# Side-chain replacements in a minibinder against a MarR family regulator

The target, a MarR family transcriptional regulator from Kangiellaceae: MPDSINKHSEVAEKLHRVAIYLLRNTKKHDQESGLTPERLSLLSILVYIGPQTINSLAEMEQVSAPAITRTVKSLEKQGYVIKSRSKTDQRVVYVAPTRKSQQLLDETQRKRVDRIEHLLEGAAEEDLKQLKAAMIILEKQIVNNVL

The starting minibinder, 77 residues long: MSRRRARRIRRRVERYLRRKAAERGLSSPRAALQALIYAGSRGAFIEMLEAVQDDDDDDEEVTVQEFKEVLKDILAE

This is the structural model for those sequences.
């Protein structure tokens, strides 16, 4: 097999193992919120990207619009989201995050970042620079493959 | 792609990203782009590309490759 194929496979395996480790080591904090991974994912879209329609959320999450509607209704009852109408078209309903959901995700992110920061304790400044550069490379590869 | 064309496309993309950043209290177009990447939503990138196409009647259609190159330039800064 060509050497470039072996290098891609080796890097992919390392990325997968590191991603699984990080997920396992931060997932316990997510469960302390009392929300399922699916609900946290939907709230993350709303908090970090902004208000969305039901159909947009369904497309983003790759689930049915009825499933999103049920989840949104539950989150609205819990105070995590509100429905709002477009100023230019009252028929368009956006799902928007509340302050409660913003605070929940900020706390969740801070706890995840603190755990990862602890993992990086003692790393040399040069190693941290290399890690940062590697993350930018990964972001560019994600952009290359998004469409 | 010429430098002039890249700058035109970048201004359109940054206009879109600035609007998204302002809607959500994010500090910059780069921060808005990173949030889209972390959300993992293909649909959000399609929406952005379509918005960039709608800004100017005089230009040739922006290709997916040109769009991706501009996004990567924003990330690199």
């Amino acid at each position: 097999m060509p050497d470039s194929i072996n290098k891609h496979s080796e890097v992919a395996e390392k990325l997968h193992r590191v991603a699984i480790y990080l997920l396992r080591n931060t997932k316990k904090h997510d469960q302390e919120s009392g929300l399922t991974p699916e609900r946290l994912s939907l709230l993350s879209i709303l908090v970090y990207i902004g208000p969305q329609t039901i159909n947009s959320l369904a497309e983003m999450e790759q689930v049915s619009a009825p499933a999103i509607t049920r989840t949104v209704k539950s989150l609205e009852k819990q105070g995590y989201v509100i429905k709002s109408r477009s100023k230019t078209d009252q028929r368009v309903v956006y799902v928007a995050p509340t302050r409660k959901s913003q605070q929940l995700l900020d706390e969740t992110q801070r706890k995840r970042v603190d755990r990862i920061e602890h993992l990086l304790e003692g790393a040399a400044e040069e190693d941290l620079k290399q890690l940062k550069a590697a993350m930018i490379i990964l972001e560019k590869q994600i952009v290359n493959n998004v469409l | 792609m010429s430098r002039r064309r890249a700058r035109r496309i970048r201004r359109r993309v940054e206009r879109y990203l600035r609007r998204k950043a302002a809607e959500r209290g994010l500090s910059s177009p780069r921060a808005a782009l990173q949030a889209l990447i972390y959300a993992g939503s293909r649909g959000a990138f399609i929406e952005m590309l379509e918005a960039v196409q709608d800004d100017d009647d005089d230009d040739e259609e922006v290709t997916v490759q040109e769009f991706k190159e501009v996004l990567k330039d924003i990330l690199a800064e």

The site had two main patches. One ran from target Ser44 to Met60 and included a helix ending in Val47, Tyr48 and Ile49, which faced binder helices 1 and 2. The other was the target's C-terminal stretch, from Ile136 to Leu147, which lay against binder helices 2, 3 and 4.

All structures and binding effects here were predicted, and none was measured. Each design was made from the running best and compared with it. Residues belong to the binder unless identified as the target's.

## Around target Tyr48 and Ile49

Leu26→Phe + Ala39→Ile increased predicted affinity. Leu26, in a loop, had made no consistent contact, whereas Phe26 rested against target Tyr48. On helix 2, Ala39 had reached only target Ile49, while Ile39 spread across target Ser44, Ile45, Tyr48 and Ile49. Both larger side chains plausibly covered more of this mostly nonpolar patch, though their contributions could not be separated. The pair was carried forward.

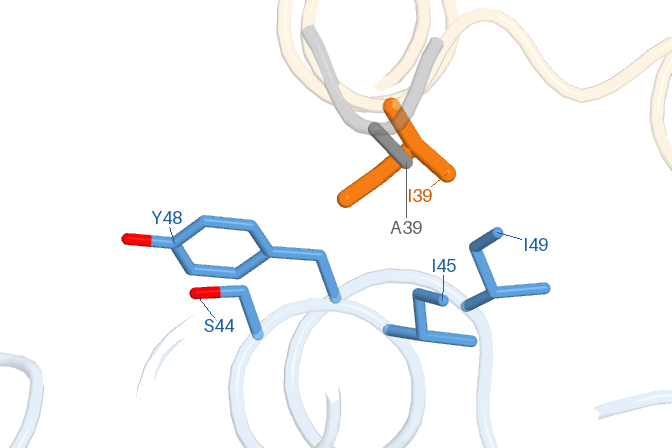
Ala39→Ile beside target Ser44, Ile45, Tyr48 and Ile49, with the old side chain gray, the new one orange and target residues blue. Dashes in these pictures mark polar contacts in a single prediction; the text follows the consensus of the predictions, so the two can differ.

Lys20→Phe + Lys72→Ala was computed to be strongly unfavorable. On helix 1, Lys20 had hydrogen-bonded to the backbone of target Ile49, and phenylalanine could only lean against that residue. On helix 4, Lys72 had lain along target Lys140, Val143 and Asn144, hydrogen-bonding to the last, while alanine reached only target Lys140. Either loss could have mattered.

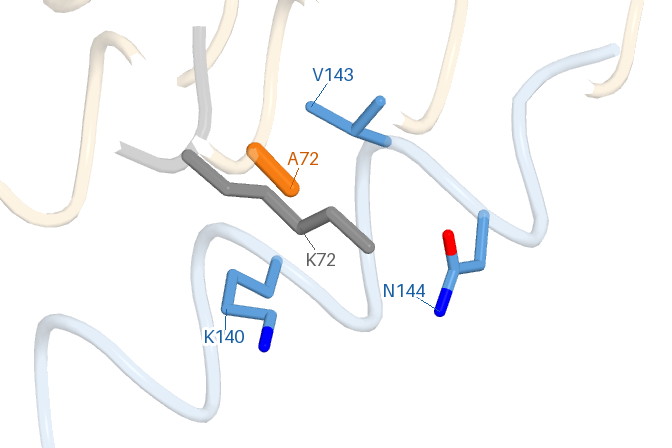
Lys72→Ala with target Lys140, Val143 and Asn144.

With Arg24→Tyr, predicted affinity decreased. This helix 1 side chain shifted from target Tyr48 and Gly50 to target Val47 and Tyr48. Meanwhile Ala35 lost touch with target Tyr48, and Ile39 with target Ile45, suggesting that the rigid ring disturbed the neighboring fit.

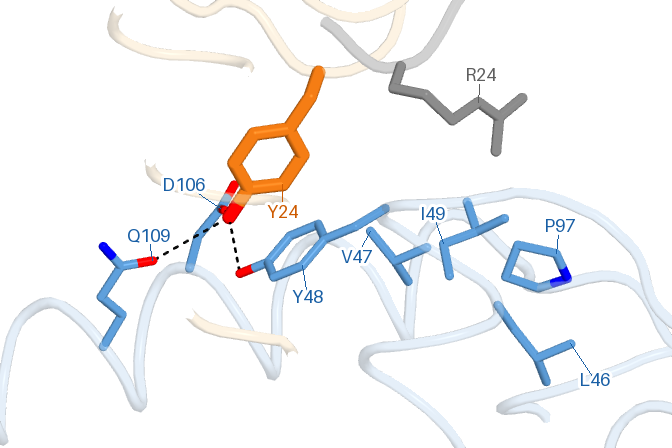
Arg24→Tyr near target Val47, Tyr48 and Ile49.

## Facing target Glu139

Ile37→Arg + Tyr38→Val decreased predicted affinity sharply. On helix 2, Ile37 had sat against target Ile142 and Val143, while Tyr38 had no regular partner in the running best. The variant could not be placed reliably on the target, so its contacts were unknown. Forcing a charge onto that hydrophobic surface was one plausible cause.

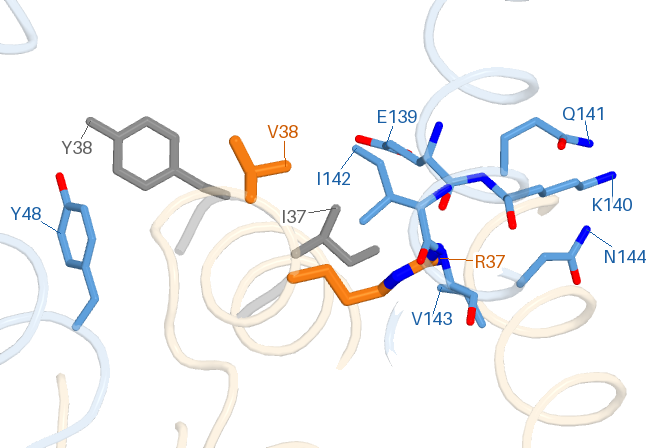
Ile37→Arg + Tyr38→Val laid onto the earlier design's pose, near target Tyr48, Glu139, Ile142 and Val143.

Leu75→Glu was computed to be unfavorable. The helix 4 leucine had touched target Glu139, and glutamate stayed there, bringing two negative charges close together. Repulsion probably contributed, and hydrogen bonds were also lost from Gln34 to target Glu139 and from Lys68 to the backbone of target Leu147.

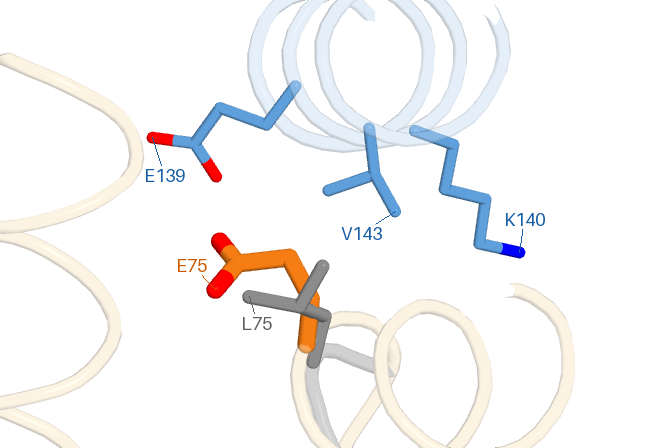
Leu75→Glu with target Glu139, Lys140 and Val143.

## From target Ser44 to Met60

Ile39→Lys brought a large decrease in predicted affinity. Where isoleucine had covered target Ser44, Ile45, Tyr48 and Ile49, lysine met only the tyrosine. The hydrogen bond from Lys20 to target Ile49 disappeared too. This spot apparently suited a branched hydrophobic group better than a flexible chain whose charged tip needs water.

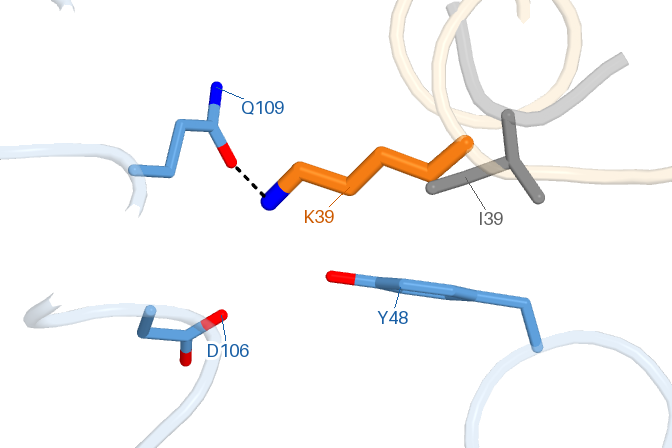
Ile39→Lys, with the old binder laid onto the new pose, near target Tyr48, Asp106 and Gln109.

For Glu47→Gln, predicted affinity increased. The glutamate on helix 3 had found no lasting partner, but glutamine hydrogen-bonded to target Gln52 and Ser56, and Leu36 regained a contact with target Ile49. An amide is about the size of a carboxylate but can donate hydrogen bonds as well as accept them, which likely suited these neutral polar partners. Gln47 joined Phe26 and Ile39 in the running best.

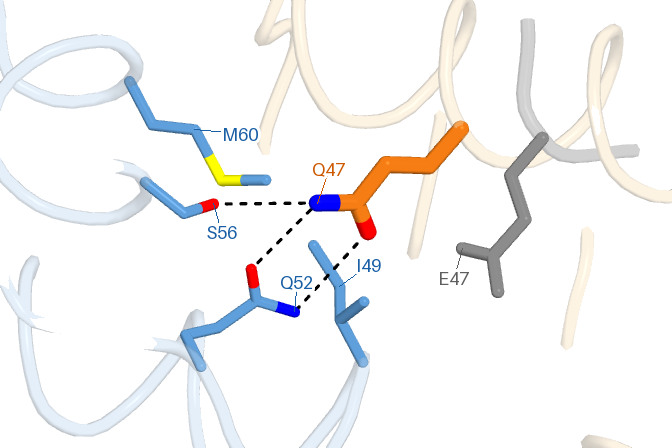
Glu47→Gln with target Ile49, Gln52, Ser56 and Met60.

Arg24→Met + Tyr38→Phe was computed to be unfavorable. In this running best, Arg24 hydrogen-bonded to the backbone of target Val47 and lay against target Tyr48 and Gly50. Methionine touched target Ile49 and Gly50 but could not donate that bond, while Phe38 picked up a contact with target Tyr48. The missing bond may have outweighed the new packing, although neither replacement was tested alone.

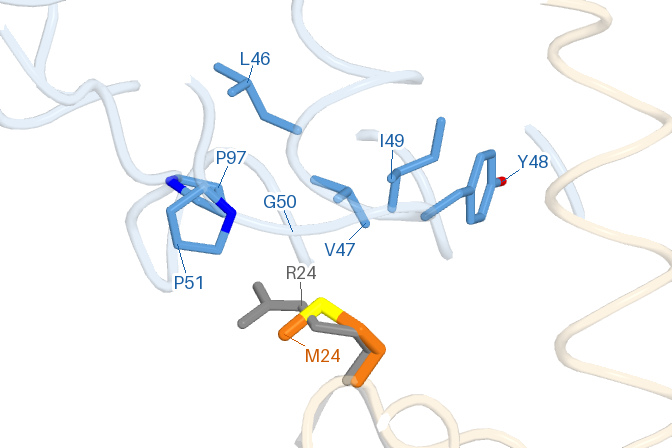
Arg24→Met beside target Val47, Tyr48, Ile49 and Gly50.

Predicted affinity decreased steeply with Ile37→His + Ala44→Val. Ile37 had nestled among target Glu139, Ile142 and Val143, and Ala44 on helix 3 had just grazed target Ile49 and Met60. No trustworthy binding arrangement emerged for the variant. A polar ring at 37 or crowding at 44 could have been responsible.

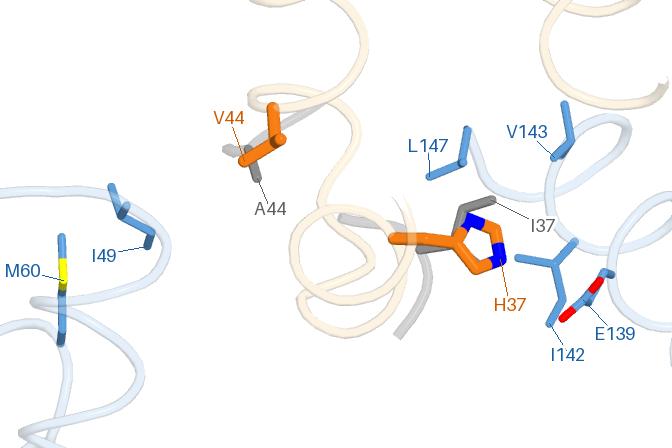
Ile37→His + Ala44→Val with target Ile49, Met60, Glu139, Ile142 and Val143.

Phe26→Trp + Gln34→Met decreased predicted affinity. Position 26 still met target Tyr48, and position 34 on helix 2 still met target Glu139. Arg24 lost its contact with target Gly50, but otherwise the contacts offered little explanation.

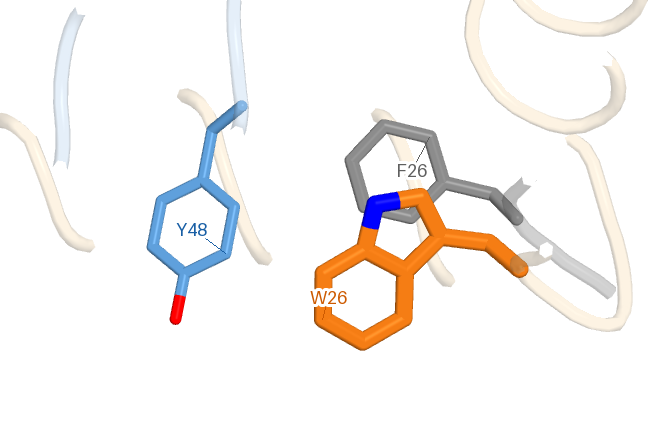
Phe26→Trp beside target Tyr48.

## Along the target's C-terminal end

Lys72→Gln left predicted affinity essentially unchanged, and the running best kept its lysine. Glutamine preserved the packing against target Lys140 and Val143, trading the hydrogen bond to target Asn144 for one to the backbone of target Lys140. A positive charge therefore seemed unnecessary here, at least with a fairly long polar substitute.

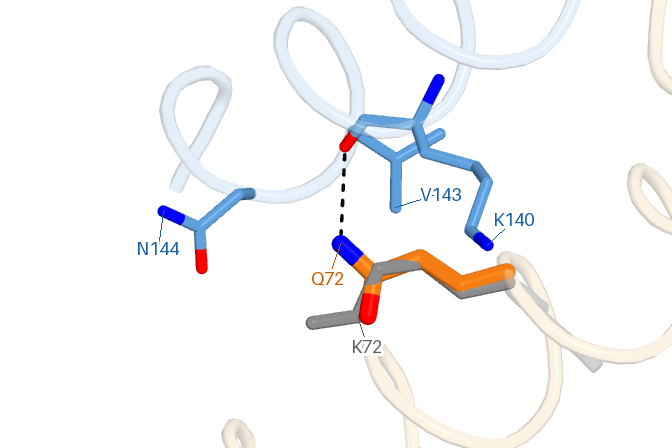
Lys72→Gln with target Lys140, Val143 and Asn144.

Phe45→Leu was computed to be unfavorable. Both side chains reached from helix 3 to target Val146 and Leu147. With leucine, however, Ile37 lost contact with target Glu139, and Ser41 with target Met60. The larger ring may have helped seat the binder across both patches.

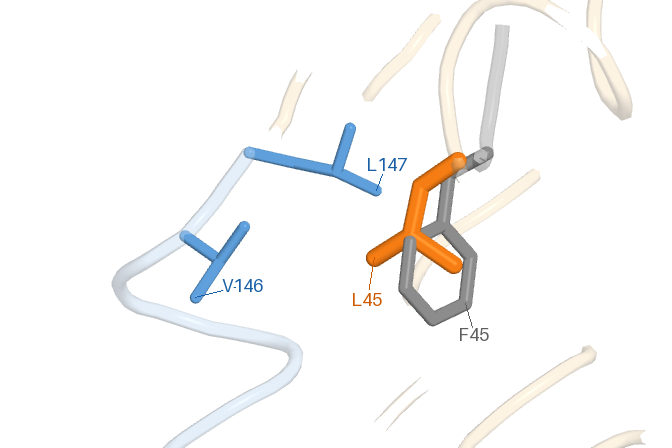
Phe45→Leu beside target Val146 and Leu147.

With Phe45→Tyr + Ala76→Leu, predicted affinity decreased. Tyrosine retained the contacts with target Val146 and Leu147, while Arg24 parted from target Gly50. On helix 4, Ala76 had skimmed target Ile136 and Lys140, and leucine merely brushed the latter. Placing a hydroxyl in nonpolar surroundings might have been costly, but the effect could not be assigned to either replacement.

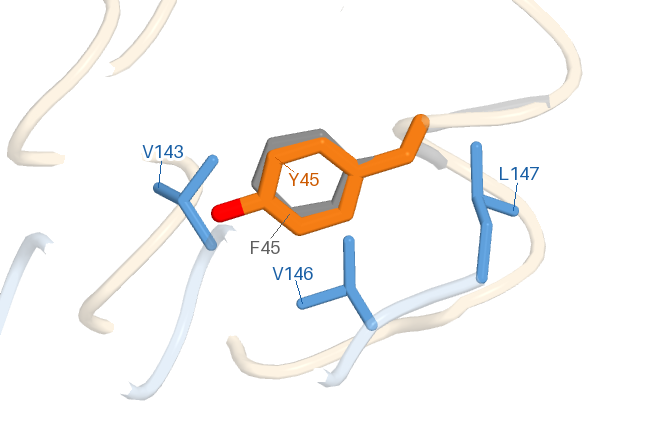
Phe45→Tyr with target Val143, Val146 and Leu147.

## The target backbone at Val47 and Ile49

Arg24→Tyr, now tried with Gln47 present, was computed to be strongly unfavorable. The ring settled against target Ile49 and Gly50, giving up arginine's contact with target Tyr48 and its hydrogen bond to the backbone of target Val47. Tyrosine had thus fared poorly in both backgrounds, consistent with a preference for a long, flexible donor near the exposed carbonyls of a helix end.

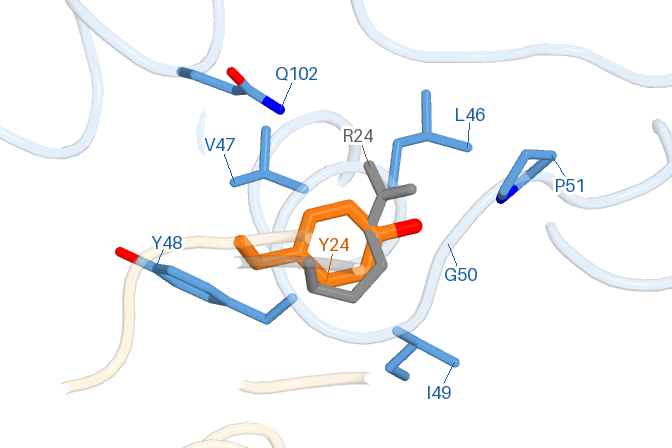
Arg24→Tyr near target Val47, Tyr48, Ile49 and Gly50.

Lys20→Tyr greatly decreased predicted affinity. The hydrogen bond to the backbone of target Ile49 gave way to a glancing touch, and a new bond from Arg42 to the backbone of target Val146 did not compensate. This suggested that losing Lys20 could also have explained much of the earlier Lys20→Phe + Lys72→Ala result.

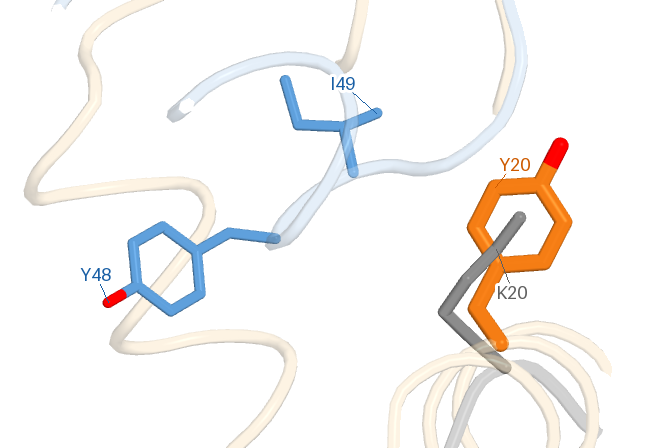
Lys20→Tyr beside target Tyr48 and Ile49.

## Binder helix 2 and the adjoining loop

Tyr38→Asn was computed to be roughly neutral and was not kept. Neither side chain held a persistent contact with the target. This tolerance pointed to Arg37 as the likelier problem in Ile37→Arg + Tyr38→Val, although valine itself was never tested alone.

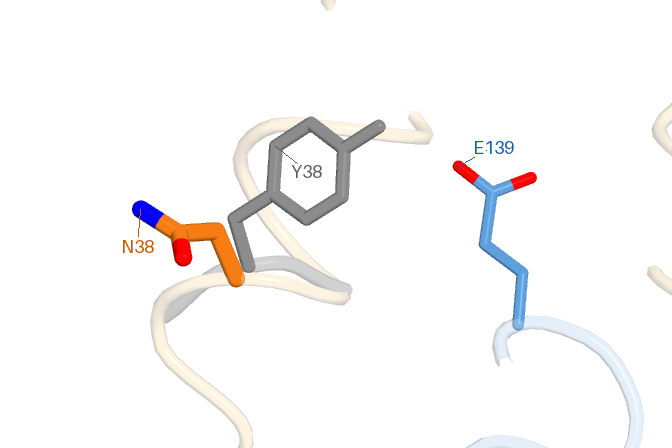
Tyr38→Asn with target Glu139.

Ile37→Lys + Lys68→Phe caused a large decrease in predicted affinity. Ile37 had contacted target Glu139, Ile142 and Val143. Lys68 on helix 4 had stretched along target Val143, Asn144 and Leu147, hydrogen-bonding to the backbones of the latter two. The variant's placement was too uncertain to read contacts from, but it put a charge at a hydrophobic position and removed a donor, and either could have hurt.

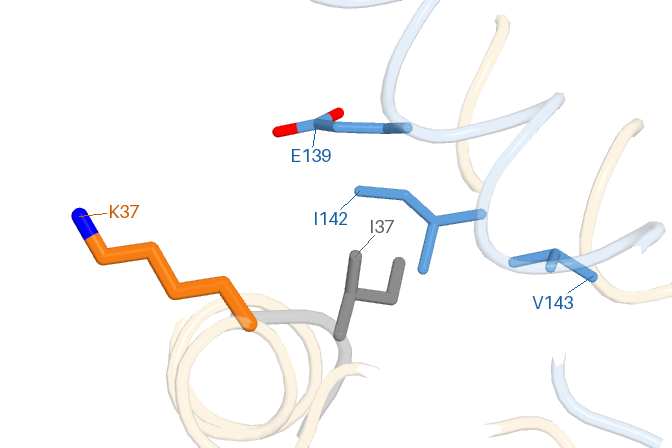
Ile37→Lys laid onto the earlier design's pose, with target Glu139, Ile142 and Val143.

After Gly40→Met, predicted affinity decreased. The loop glycine had only brushed target Val146, and methionine found no stable partner, so the contacts did not explain the result. Glycine may have allowed a turn that a larger residue strained.

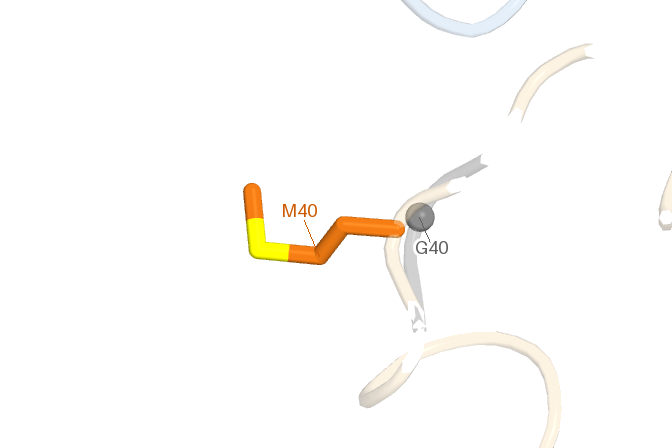
Gly40→Met, with no target residue close enough to be drawn.

Leu36→Tyr was computed to be favorable and became part of the running best. Like leucine, tyrosine lay against target Ile49. Elsewhere, Ala44 came into firmer contact with target Met60, while Ile39 lost its contact with target Tyr48. The broader ring may have adjusted how the binder sat on this patch, though the contacts gave no clear cause.

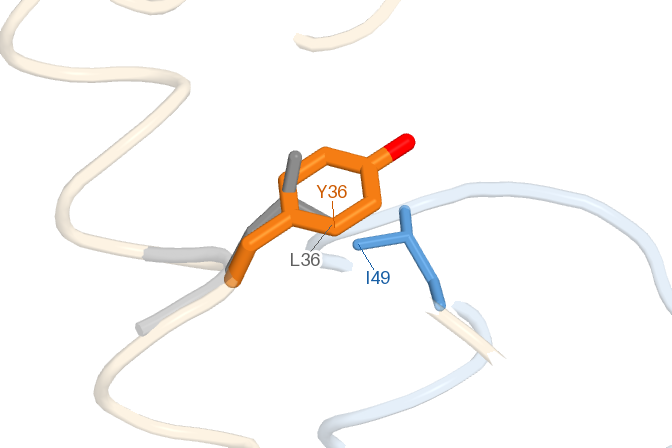
Leu36→Tyr beside target Ile49.

## The interface as a whole

The best design overall carried Leu26→Phe + Leu36→Tyr + Ala39→Ile + Glu47→Gln. Its predicted affinity was far higher than that of the starting design, and its interface was modelled with confidence.

Its sequence: MSRRRARRIRRRVERYLRRKAAERGFSSPRAALQAYIYIGSRGAFIQMLEAVQDDDDDDEEVTVQEFKEVLKDILAE

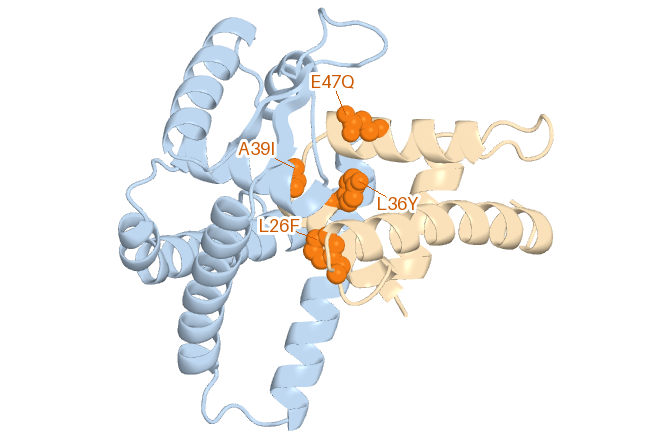
The whole final complex, with the target pale blue, the binder pale orange and the side chains that differ from the start as orange spheres.

Around target Tyr48 and Ile49, the predictions favored hydrophobic cover flanked by hydrogen-bond donors. In the final complex, Phe26 met target Tyr48, Tyr36 met target Ile49, and Ile39 met target Ser44 and Ile45. The long donors Lys20 and Arg24 reached the target backbone at Ile49 and Val47, respectively, and the neutral amide of Gln47 bonded to target Gln52.

Along the target's C-terminal end, they favored keeping nonpolar Ile37 against target Ile142 and Val143, Phe45 against target Val146 and Leu147, and Leu75 beside target Glu139. Lys68 added packing and a backbone hydrogen bond, though the evidence for both it and Ile37 came only from paired replacements. Position 72 accepted glutamine, and position 38 accepted asparagine.

The predictions argued against aromatic rings at 20 and 24, lysine at 39, a negative charge at 75, a smaller side chain at 45, a bulky one at 40 and, less directly, polar or charged residues at 37. Overall, they favored a binder that covered both hydrophobic patches while keeping its hydrogen bonds to the target's exposed backbone.